Interviewer: The target is Mediator of RNA polymerase II transcription subunit 20 (mdt-20) from Caenorhabditis briggsae: MGVSWVFEAEQTAKSVERILEGIGAELMGQFQVDVIPYNPATPSTDYATNIVMHHSKCPQSTFSICPKTDFRVSPKAVCDRGFDLILGKLAGGLVIDNAGKIEINGNEYNIHSDWTVRVGTATQGTTVKGVVVEVEYDPTVIIVQCREMMAEFIKQVFNKYHETQPEIFKITEKPERYSTLDTMWQYLQIAAKLRKKT

The starting antibody Fv, numbered sequentially along its heavy (H:) and light (L:) chains, is: VH: EVQLVQSGAEVKKPGATVKISCKVSGYTFTDYYMNWVQQAPGKGLEWMGWIDPRSGETDVAEKFQGRVTITADTSTDTAYMELSSLRSEDTAVYYCATDLYYWGSYFDYWGQGTTVTVSS VL: DIQMTQSPSSLSASVGDRVTITCKASQSISSYVDWYQQKPGKAPKLLIYAASSLQSGVPSRFSGSGSGTDFTFTISSLQPEDIATYYCQQSYSTPYTFGGGTKVEIK

Backbone model:
């Protein structure tokens, strides 16, 4: 996967998709992201809420983050598909919070082979919470090589949201390799905000 | 070091407007919601609303609808809460508060509070 | 709106006693309950989040438990510095709501 910029859109998913179709985007299929909180089962100083996530683009991976104020200090891991089964077997450990789960379901588009755009509707249970857009630039994993181009793409295509720059994009020092966990952190932050909406 | 610094105490007459500021430092202001909480003398805590400083979007509790305006100035990293048509029951301490971890809206950082006294 | 019914409204206990405070939500809120301590003239301080997670720097004598509608906050051994008012808060959905508070005093 390349570098992604994930943001919440004010328009409906259909409206966003109409914009993409108008610039020649090709529908490539469906995508899903889920964001699942697991909470301590019993009082403990050793455990905190763990956010378990999946992205349909990475079907063999389970992503786990214990979010802190800063991504860099947040405990995090990429695990294989069996990680969810292990969590379910931890006695006195973590319990799934189905009521707090956010699911993002939608469509994936390709533009000129280099750009992948995912447009999804976020739900909590049966309640629609908002629209999430992921813009991925496929050719690189080095943020400084693409971040200004990605901001210009978002500005040209959507006429706004170019100032919703993810915090990972504010790194100006050494180039860091972008990973799928950086994408999942963005989904986590957006899901957390969407959960706070009525 | 995260700090939320509020403007000073205010004395107002019924029907007036008060605007309280909350200046932040130690984190990226536009990345997190800012909340406002009222506490009347000898009473409990009551959530008033939040703002997303990046978009300007707000959510305001029904009790305060029509009287509360929550705004943010991203150039000064300052949030504002304006309460109009003041009544004697609006006499309270007002807090700004944020959570820097969002899963559950728990408030790990609070301003020092701003006392507003409404008296004729 | 989700109501949080906190009890007792006040209590007195001796140093070293186990203190228990409860909150009941008017609907299921999973583990989205947080507990605050407030001393006179001060802003509230977060002690427990997500029903049972201890905030950094908070002494281990403080704990929380519960899920769904019934939540418990415990001080395992009351200390003189724990004199305060304690509040639960639901963080499940807006409007976020607090319990009525529990004033804890030393006998």
């Amino acid at each position: 996967m390349g570098v992604s910029w994930v943001f919440e859109a004010e328009q409906t998913a259909k409206s966003v998709e109409r914009i993409l179709e108008g610039i020649g985007a090709e529908l490539m299929g469906q995508f899903q992201v889920d964001v699942i909180p697991y909470n301590p089962a019993t009082p403990s100083t050793d455990y905190a809420t763990n956010i378990v996530m999946h992205h349909s683009k990475c079907p063999q991976s389970t992503f786990s983050i214990c979010p802190k104020t800063d991504f860099r200090v947040s405990p995090k891991a990429v695990c294989d598909r069996g990680f969810d089964l292990i969590l379910g077997k931890l006695a006195g450990g973590l319990v799934i919070d189905n009521a707090g789960k956010i699911e993002i379901n939608g469509n994936e588009y390709n533009i000129h082979s280099d750009w992948t755009v995912r447009v999804g509707t976020a739900t909590q249970g049966t309640t629609v919470k908002g629209v999430v857009v992921e813009v991925e630039y496929d050719p690189t994993v080095i943020i400084v090589q693409c971040r200004e181009m990605m901001a210009e793409f978002i500005k040209q295509v959507f006429n706004k949201y170019h100032e919703t720059q993810p915090e990972i994009f504010k790194i100006t020092e050494k180039p860091e390799r972008y990973s799928t966990l950086d994408t999942m952190w963005q989904y986590l932050q957006i899901a957390a905000k969407l959960r706070k909406k009525t | 070091e995260v700090q939320l610094v509020q403007s000073g105490a205010e004395v107002k007459k019924p029907g007036a407007t008060v605007k309280i500021s909350c200046k932040v430092s130690g984190y990226t202001f536009t990345d997190y919601y800012m909340n406002w909480v009222q506490q009347a003398p000898g009473k409990g805590l009551e959530w008033m609303g939040w703002i997303d400083p990046r978009s300007g979007e707000t959510d305001v509790a029904e009790k305060f609808q029509g009287r509360v305006t929550i705004t943010a100035d991203t150039s000064t990293d300052t949030a504002y809460m304006e309460l109009s048509s003041l009544r004697s029951e609006d006499t309270a301490v007002y807090y700004c508060a944020t959570d820097l971890y969002y899963w559950g809206s728990y408030f790990d950082y609070w301003g020092q509070g701003t006392t507003v006294t409404v008296s004729s | 709106d989700i109501q949080m019914t906190q009890s007792p409204s006040s209590l007195s206990a001796s140093v070293g006693d186990r203190v228990t405070i409860t909150c009941k939500a008017s609907q299921s809120i999973s583990s989205y309950v947080d507990w605050y301590q407030q001393k006179p003239g001060k802003a509230p301080k977060l002690l427990i989040y997500a029903a049972s997670s201890l905030q950094s720097g908070v002494p281990s004598r403080f704990s929380g438990s519960g899920s769904g509608t019934d939540f418990t906050f415990t001080i395992s051994s009351l200390q003189p510095e724990d004199i305060a008012t304690y509040y639960c808060q639901q963080s499940y959905s807006t409007p976020y709501t607090f319990g009525g508070g529990t004033k804890v005093e030393i006998k």

Designer: Every structure and outcome here is computed, with each verdict resting on a score for the predicted interface rather than on an experiment.

Interviewer: What do H:D52N and H:R54N do in CDR-H2?

Designer: The pair is far superior by the score and becomes the current lead. The pose shifts, and H:Asn52 packs against target Thr69, replacing a salt bridge to target Lys193. Removing H:Arg54 may relieve repulsion from target Lys170 and Lys193, though neither mutation is isolated.

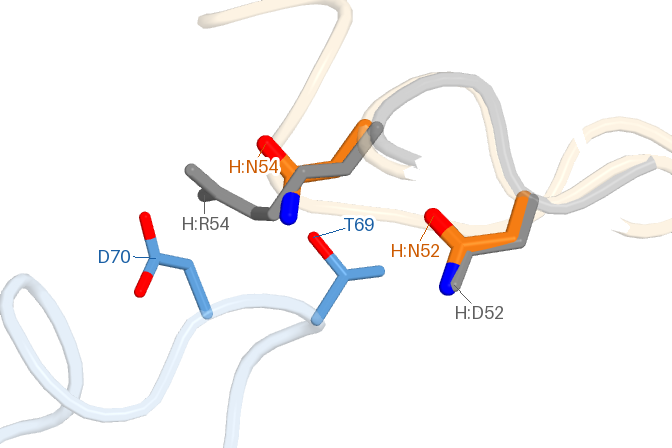
H:R54N and H:D52N near target Thr69 and Asp70, with the old binder overlaid on the new pose, old side chains gray, new ones orange and target residues blue. In every panel, a dashed line is a polar contact in that particular model; some don't hold up in repeat predictions, and the text doesn't count them.

Interviewer: And H:G104S with L:Y92W, in the CDR3 loops?

Designer: The score is about level, so the lead stays. L:Trp92 keeps the backbone hydrogen bond to target Arg195 and adds packing against target Ala99 and Gln124, but H:Trp103 loses its bond to target Gly100. Neither H:Gly104 nor H:Ser104 makes lasting contact.

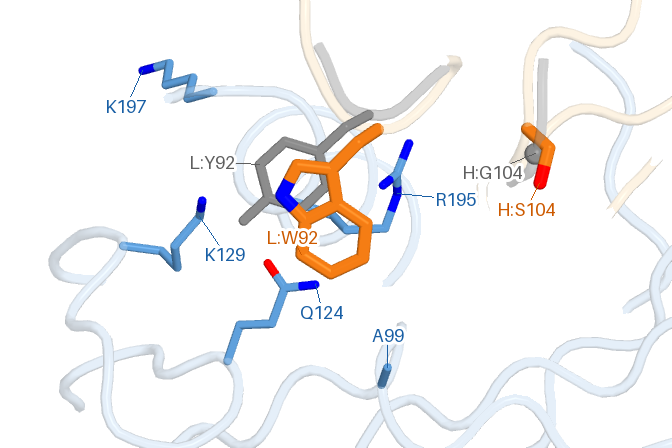
L:Y92W and H:G104S with target Ala99, Gln124 and Arg195.

Interviewer: What about H:N54R, H:S105D and L:S93D?

Designer: By the score, that is far inferior. In the lead, H:Asn54 grazes target Thr69 and Asp70, and L:Ser93 rests against target Lys196. The mutant cannot be placed reliably, so contacts identify no culprit.

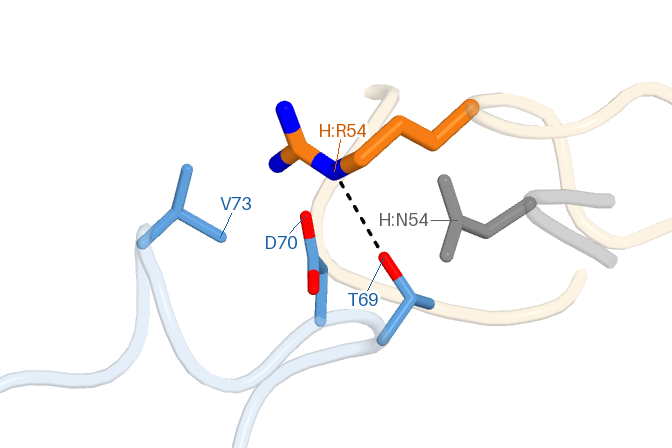
H:N54R with target Thr69, Asp70 and Val73.

Interviewer: And H:N54Q alone?

Designer: It is also far inferior, with no dependable pose. Glutamine keeps the amide and adds just one methylene, and the asparagine's faint contacts don't explain such sensitivity.

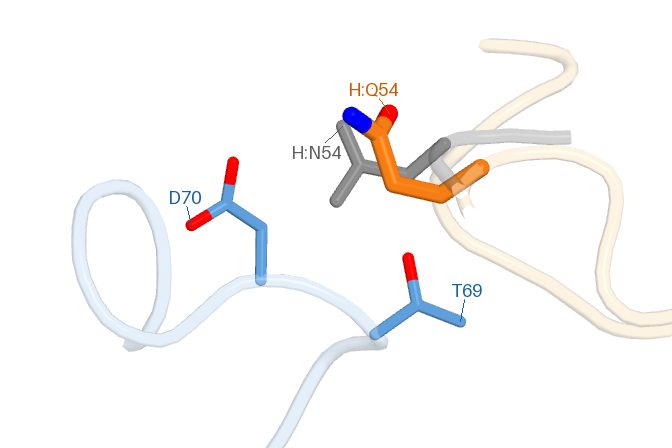
H:N54Q with target Thr69 and Asp70.

Interviewer: How do H:T98R and H:S105D fare in CDR-H3?

Designer: They are superior by the score, and both carry forward. Where serine had no stable partner, H:Asp105 forms salt bridges with target Arg195 and Lys196. Matching that positive patch plausibly helps, although H:Arg98, out of contact like the threonine before it, could contribute indirectly.

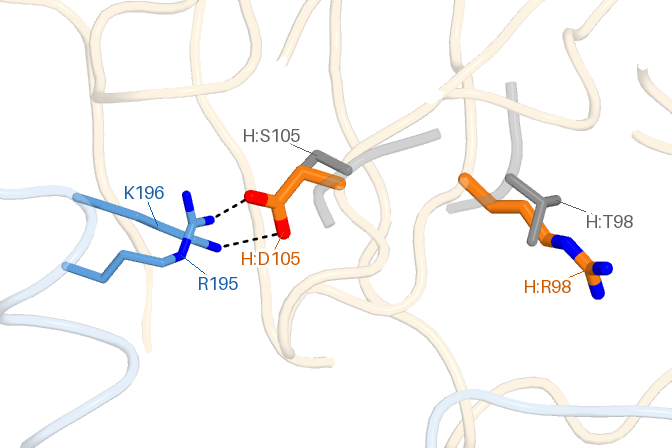
H:S105D and H:T98R with target Arg195 and Lys196.

Interviewer: What comes of H:N54S, H:S55G and H:Y102F?

Designer: A far inferior score, and no trustworthy pose. In the lead, H:Asn54 packs against target Asp70, and H:Tyr102 against target Pro67, Leu188 and Ala192. Phenylalanine keeps the ring without the hydroxyl, but this round alone cannot separate the mutations.

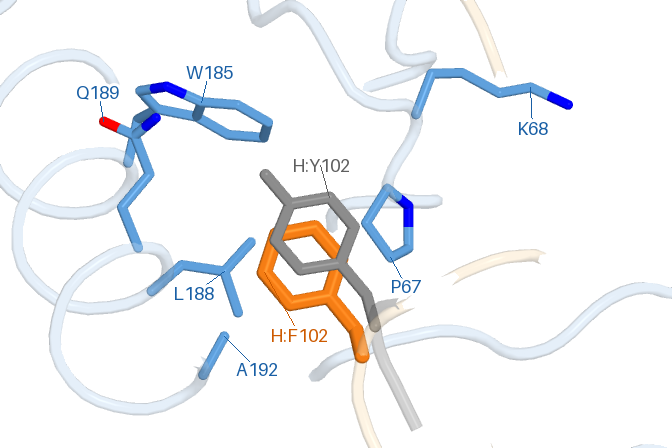
H:Y102F with target Pro67, Leu188, Gln189 and Ala192.

Interviewer: And H:L100H, H:Y101P and H:D105E, all in CDR-H3?

Designer: Probably inferior by the score, so they are dropped. H:Glu105 keeps both salt bridges, while H:His100 loses a faint contact. H:Tyr101 lay against target Ala192 and Lys196, with a backbone hydrogen bond to the latter; proline instead meets target Lys68 and Thr69.

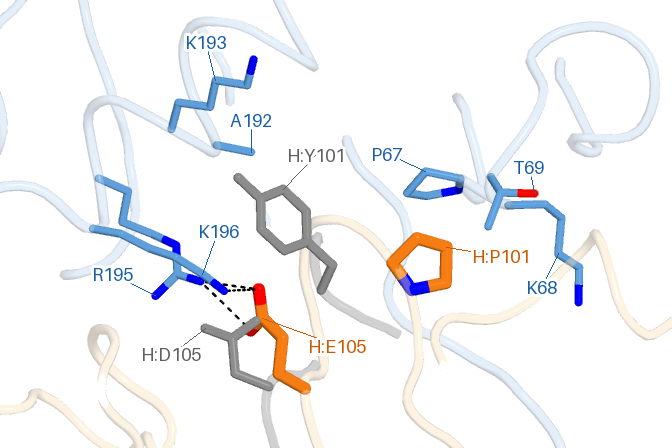
H:Y101P and H:D105E with target Lys68, Thr69, Arg195 and Lys196.

Interviewer: What about just H:N54S and H:S55G?

Designer: They roughly tie with the current lead, which stays. Packing against target Asp70 fades to a graze, and H:Gly55 has no partner. This implicates H:Y102F in the earlier triple's drop, suggesting that the hydroxyl matters, though the tyrosine's packing doesn't show why.

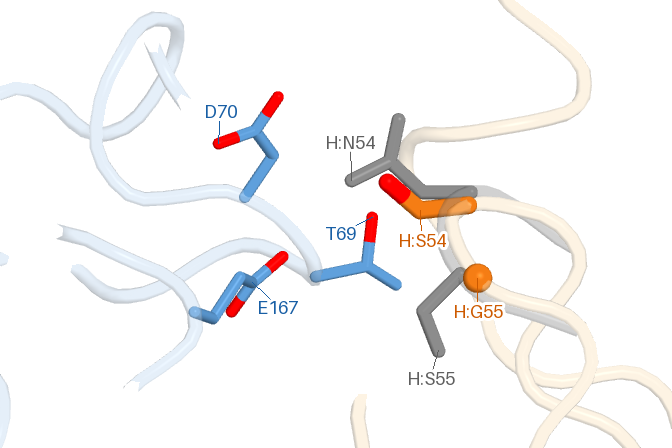
H:N54S and H:S55G with target Thr69, Asp70 and Glu167.

Interviewer: How about H:S55R, H:E57D, H:L100Q, H:Y102F and H:W103I?

Designer: The set is far inferior by the score and has no reliable placement. In the lead, H:Glu57 pairs with target Lys193, and H:Trp103 fills a largely hydrophobic site including target Val35, Pro37, Ile51 and Ala192. Isoleucine may be too small there, but the suspect H:Y102F is present too.

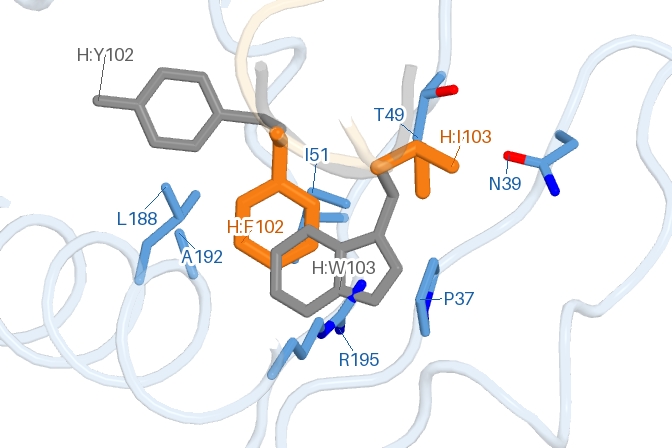
H:W103I and H:Y102F with target Pro37, Ile51, Leu188 and Ala192.

Interviewer: And H:I51V, H:N52D, H:N54R and H:S55D, with L:S93E?

Designer: This combination is superior by the score and becomes the current lead. In a shifted pose, H:Asp52 and H:Asp55 both form salt bridges to target Lys193. H:Val51 stays out of contact, and L:Glu93 grazes target Thr127 where serine packed against target Lys196. H:Arg54 returns, so arginine is tolerable there, perhaps because the extra neighbouring acid offsets its charge.

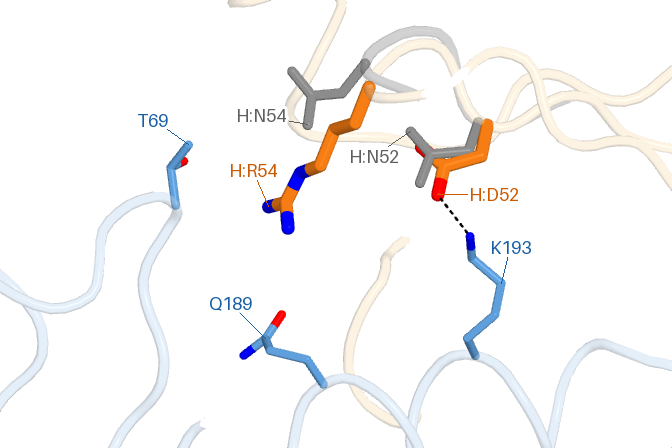
H:N54R and H:N52D with target Thr69, Gln189 and Lys193, the old binder overlaid on the new pose.

Interviewer: What do H:N35H, H:G104H and L:E93D give?

Designer: An inferior score. L:Asp93 gains a salt bridge to target Lys129, H:His104 brushes target Asn39 and Thr49, and H:His35 has no regular contact. Lost hydrogen bonds, from H:Asp31 to target Thr69 and L:Tyr96 to target Lys196, may outweigh the gains.

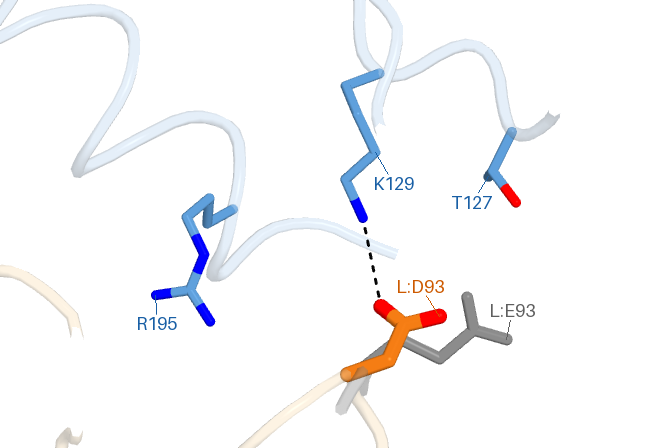
L:E93D with target Thr127, Lys129 and Arg195.

Interviewer: And H:Y106W with H:Y109P, in CDR-H3?

Designer: The score hardly moves, and neither is kept. The larger H:Trp106 reaches target Tyr47, which the tyrosine did not, while H:Pro109 stays off the interface. H:Asp31 again loses its bond to target Thr69.

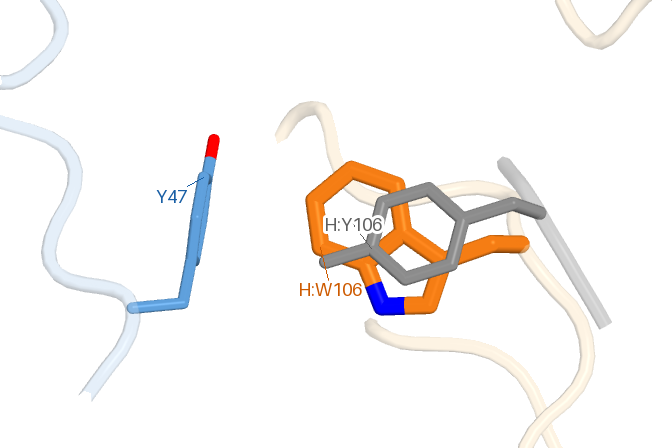
H:Y106W with target Tyr47.

Interviewer: What if H:Y106W comes with H:L100R?

Designer: That is slightly superior by the score, making it the current lead. H:Trp106 lies against target Tyr47, and H:Arg100 adds glancing contacts with target Tyr47 and Thr49. H:Tyr102 and L:Tyr92 gain hydrogen bonds to the target backbone at Lys68 and Ala99, respectively, which may help.

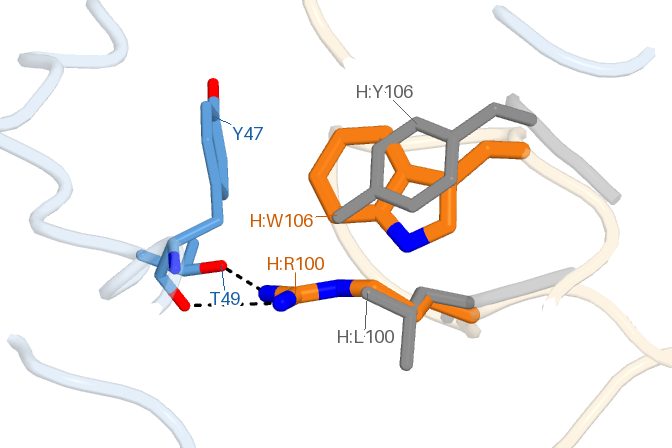
H:L100R and H:Y106W with target Tyr47 and Thr49.

Interviewer: How do H:Y33E, H:W106F and L:T94Y compare?

Designer: They score as far inferior, and the pose shifts. In CDR-H1, H:Glu33 trades ring packing against target Lys193 and Lys196 for a salt bridge to the latter. H:Phe106 loses target Tyr47, and L:Tyr94 engages target Lys196 but gives up hydrogen bonds to target Thr198. Any of these could contribute.

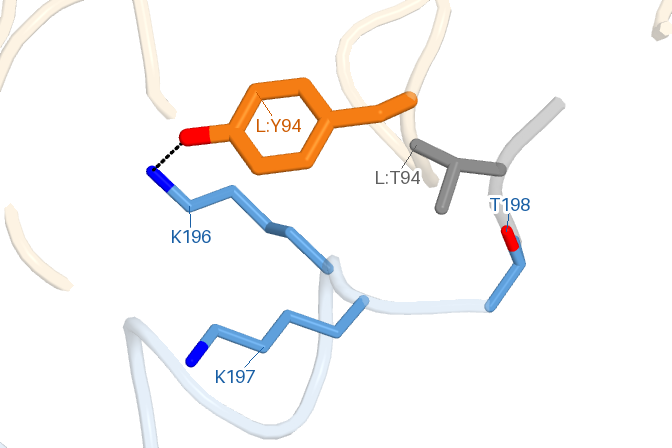
L:T94Y with target Lys196, Lys197 and Thr198.

Interviewer: And the framework mutation H:V60Y, with H:Y109P?

Designer: About even by the score, so the lead holds. Neither position contacts the target consistently, before or after. CDR-H2 gains contacts elsewhere, while H:Tyr102 loses its bond to target Lys68.

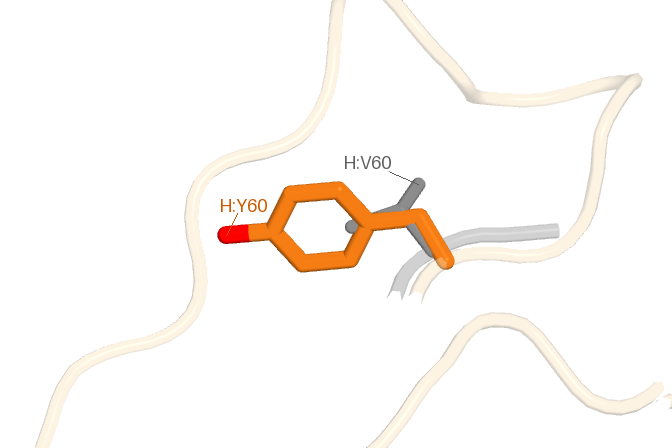
H:V60Y, with no target residue near enough to draw.

Interviewer: What does L:E93D do alone?

Designer: It leaves the score essentially unchanged and is not kept. The shorter acid swaps a graze of target Thr127 for a salt bridge to target Lys129, while some contacts elsewhere disappear. This suggests that the earlier drop involves one or both histidines.

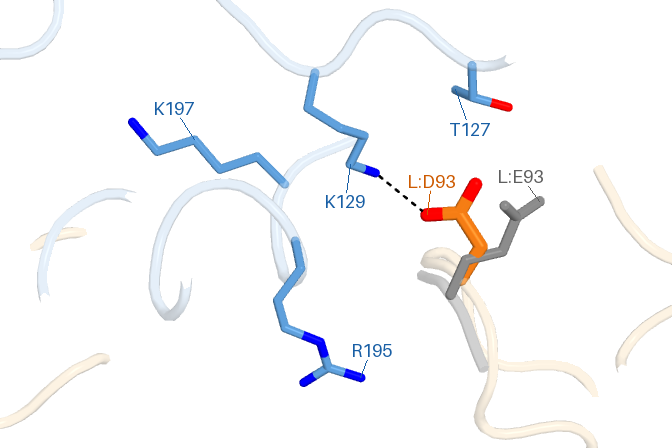
L:E93D with target Thr127, Lys129, Arg195 and Lys197.

Interviewer: And H:Y101P alone?

Designer: Comparable by the score, so the lead remains. Tyrosine and proline both only skim the target helix around Ala192, suggesting that the aromatic ring contributes little in this pose.

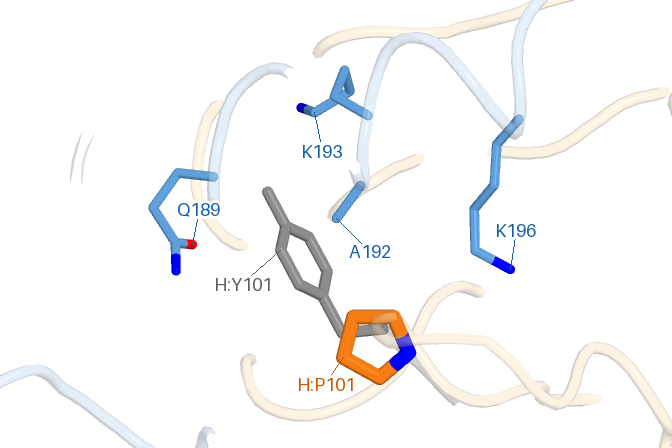
H:Y101P with target Gln189, Ala192, Lys193 and Lys196.

Interviewer: Which design is best overall?

Designer: The lead from the H:L100R and H:Y106W round, which is far superior to the start by the score and has a confidently predicted interface. It also carries H:I51V, H:S55D, H:T98R, H:S105D and L:S93E.

Its sequence is: VH: EVQLVQSGAEVKKPGATVKISCKVSGYTFTDYYMNWVQQAPGKGLEWMGWVDPRDGETDVAEKFQGRVTITADTSTDTAYMELSSLRSEDTAVYYCARDRYYWGDWFDYWGQGTTVTVSS VL: DIQMTQSPSSLSASVGDRVTITCKASQSISSYVDWYQQKPGKAPKLLIYAASSLQSGVPSRFSGSGSGTDFTFTISSLQPEDIATYYCQQSYETPYTFGGGTKVEIK

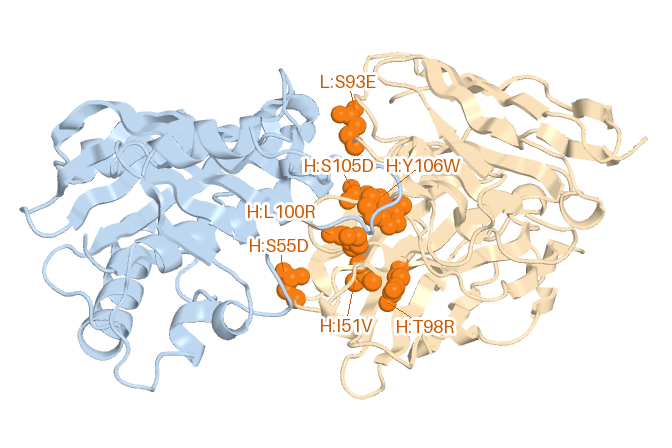
The whole final complex, with the target pale blue, the binder pale orange and side chains that differ from the start as orange spheres.

Interviewer: What does this target want from a binder?

Designer: The predictions favor acids facing its basic stretch: H:Asp52, H:Asp55 and H:Glu57 around target Lys193, H:Asp99 at target Lys196, and H:Asp105 at target Arg195 and Lys196. They also favor aromatics: H:Trp103 in the hydrophobic site, H:Tyr102 with its hydroxyl, H:Tyr33 along the target lysines, and H:Trp106 against target Tyr47. Polar L:Tyr32, L:Thr94 and L:Tyr96 supply hydrogen bonds.

They argue against glutamine at H:54, at least beside H:Asn52, and against phenylalanine at H:102. Shrinking H:Trp103 or replacing H:Tyr33 with an acid also looks risky, though that evidence comes from combined mutations. An extra salt bridge alone does not ensure stronger predicted binding.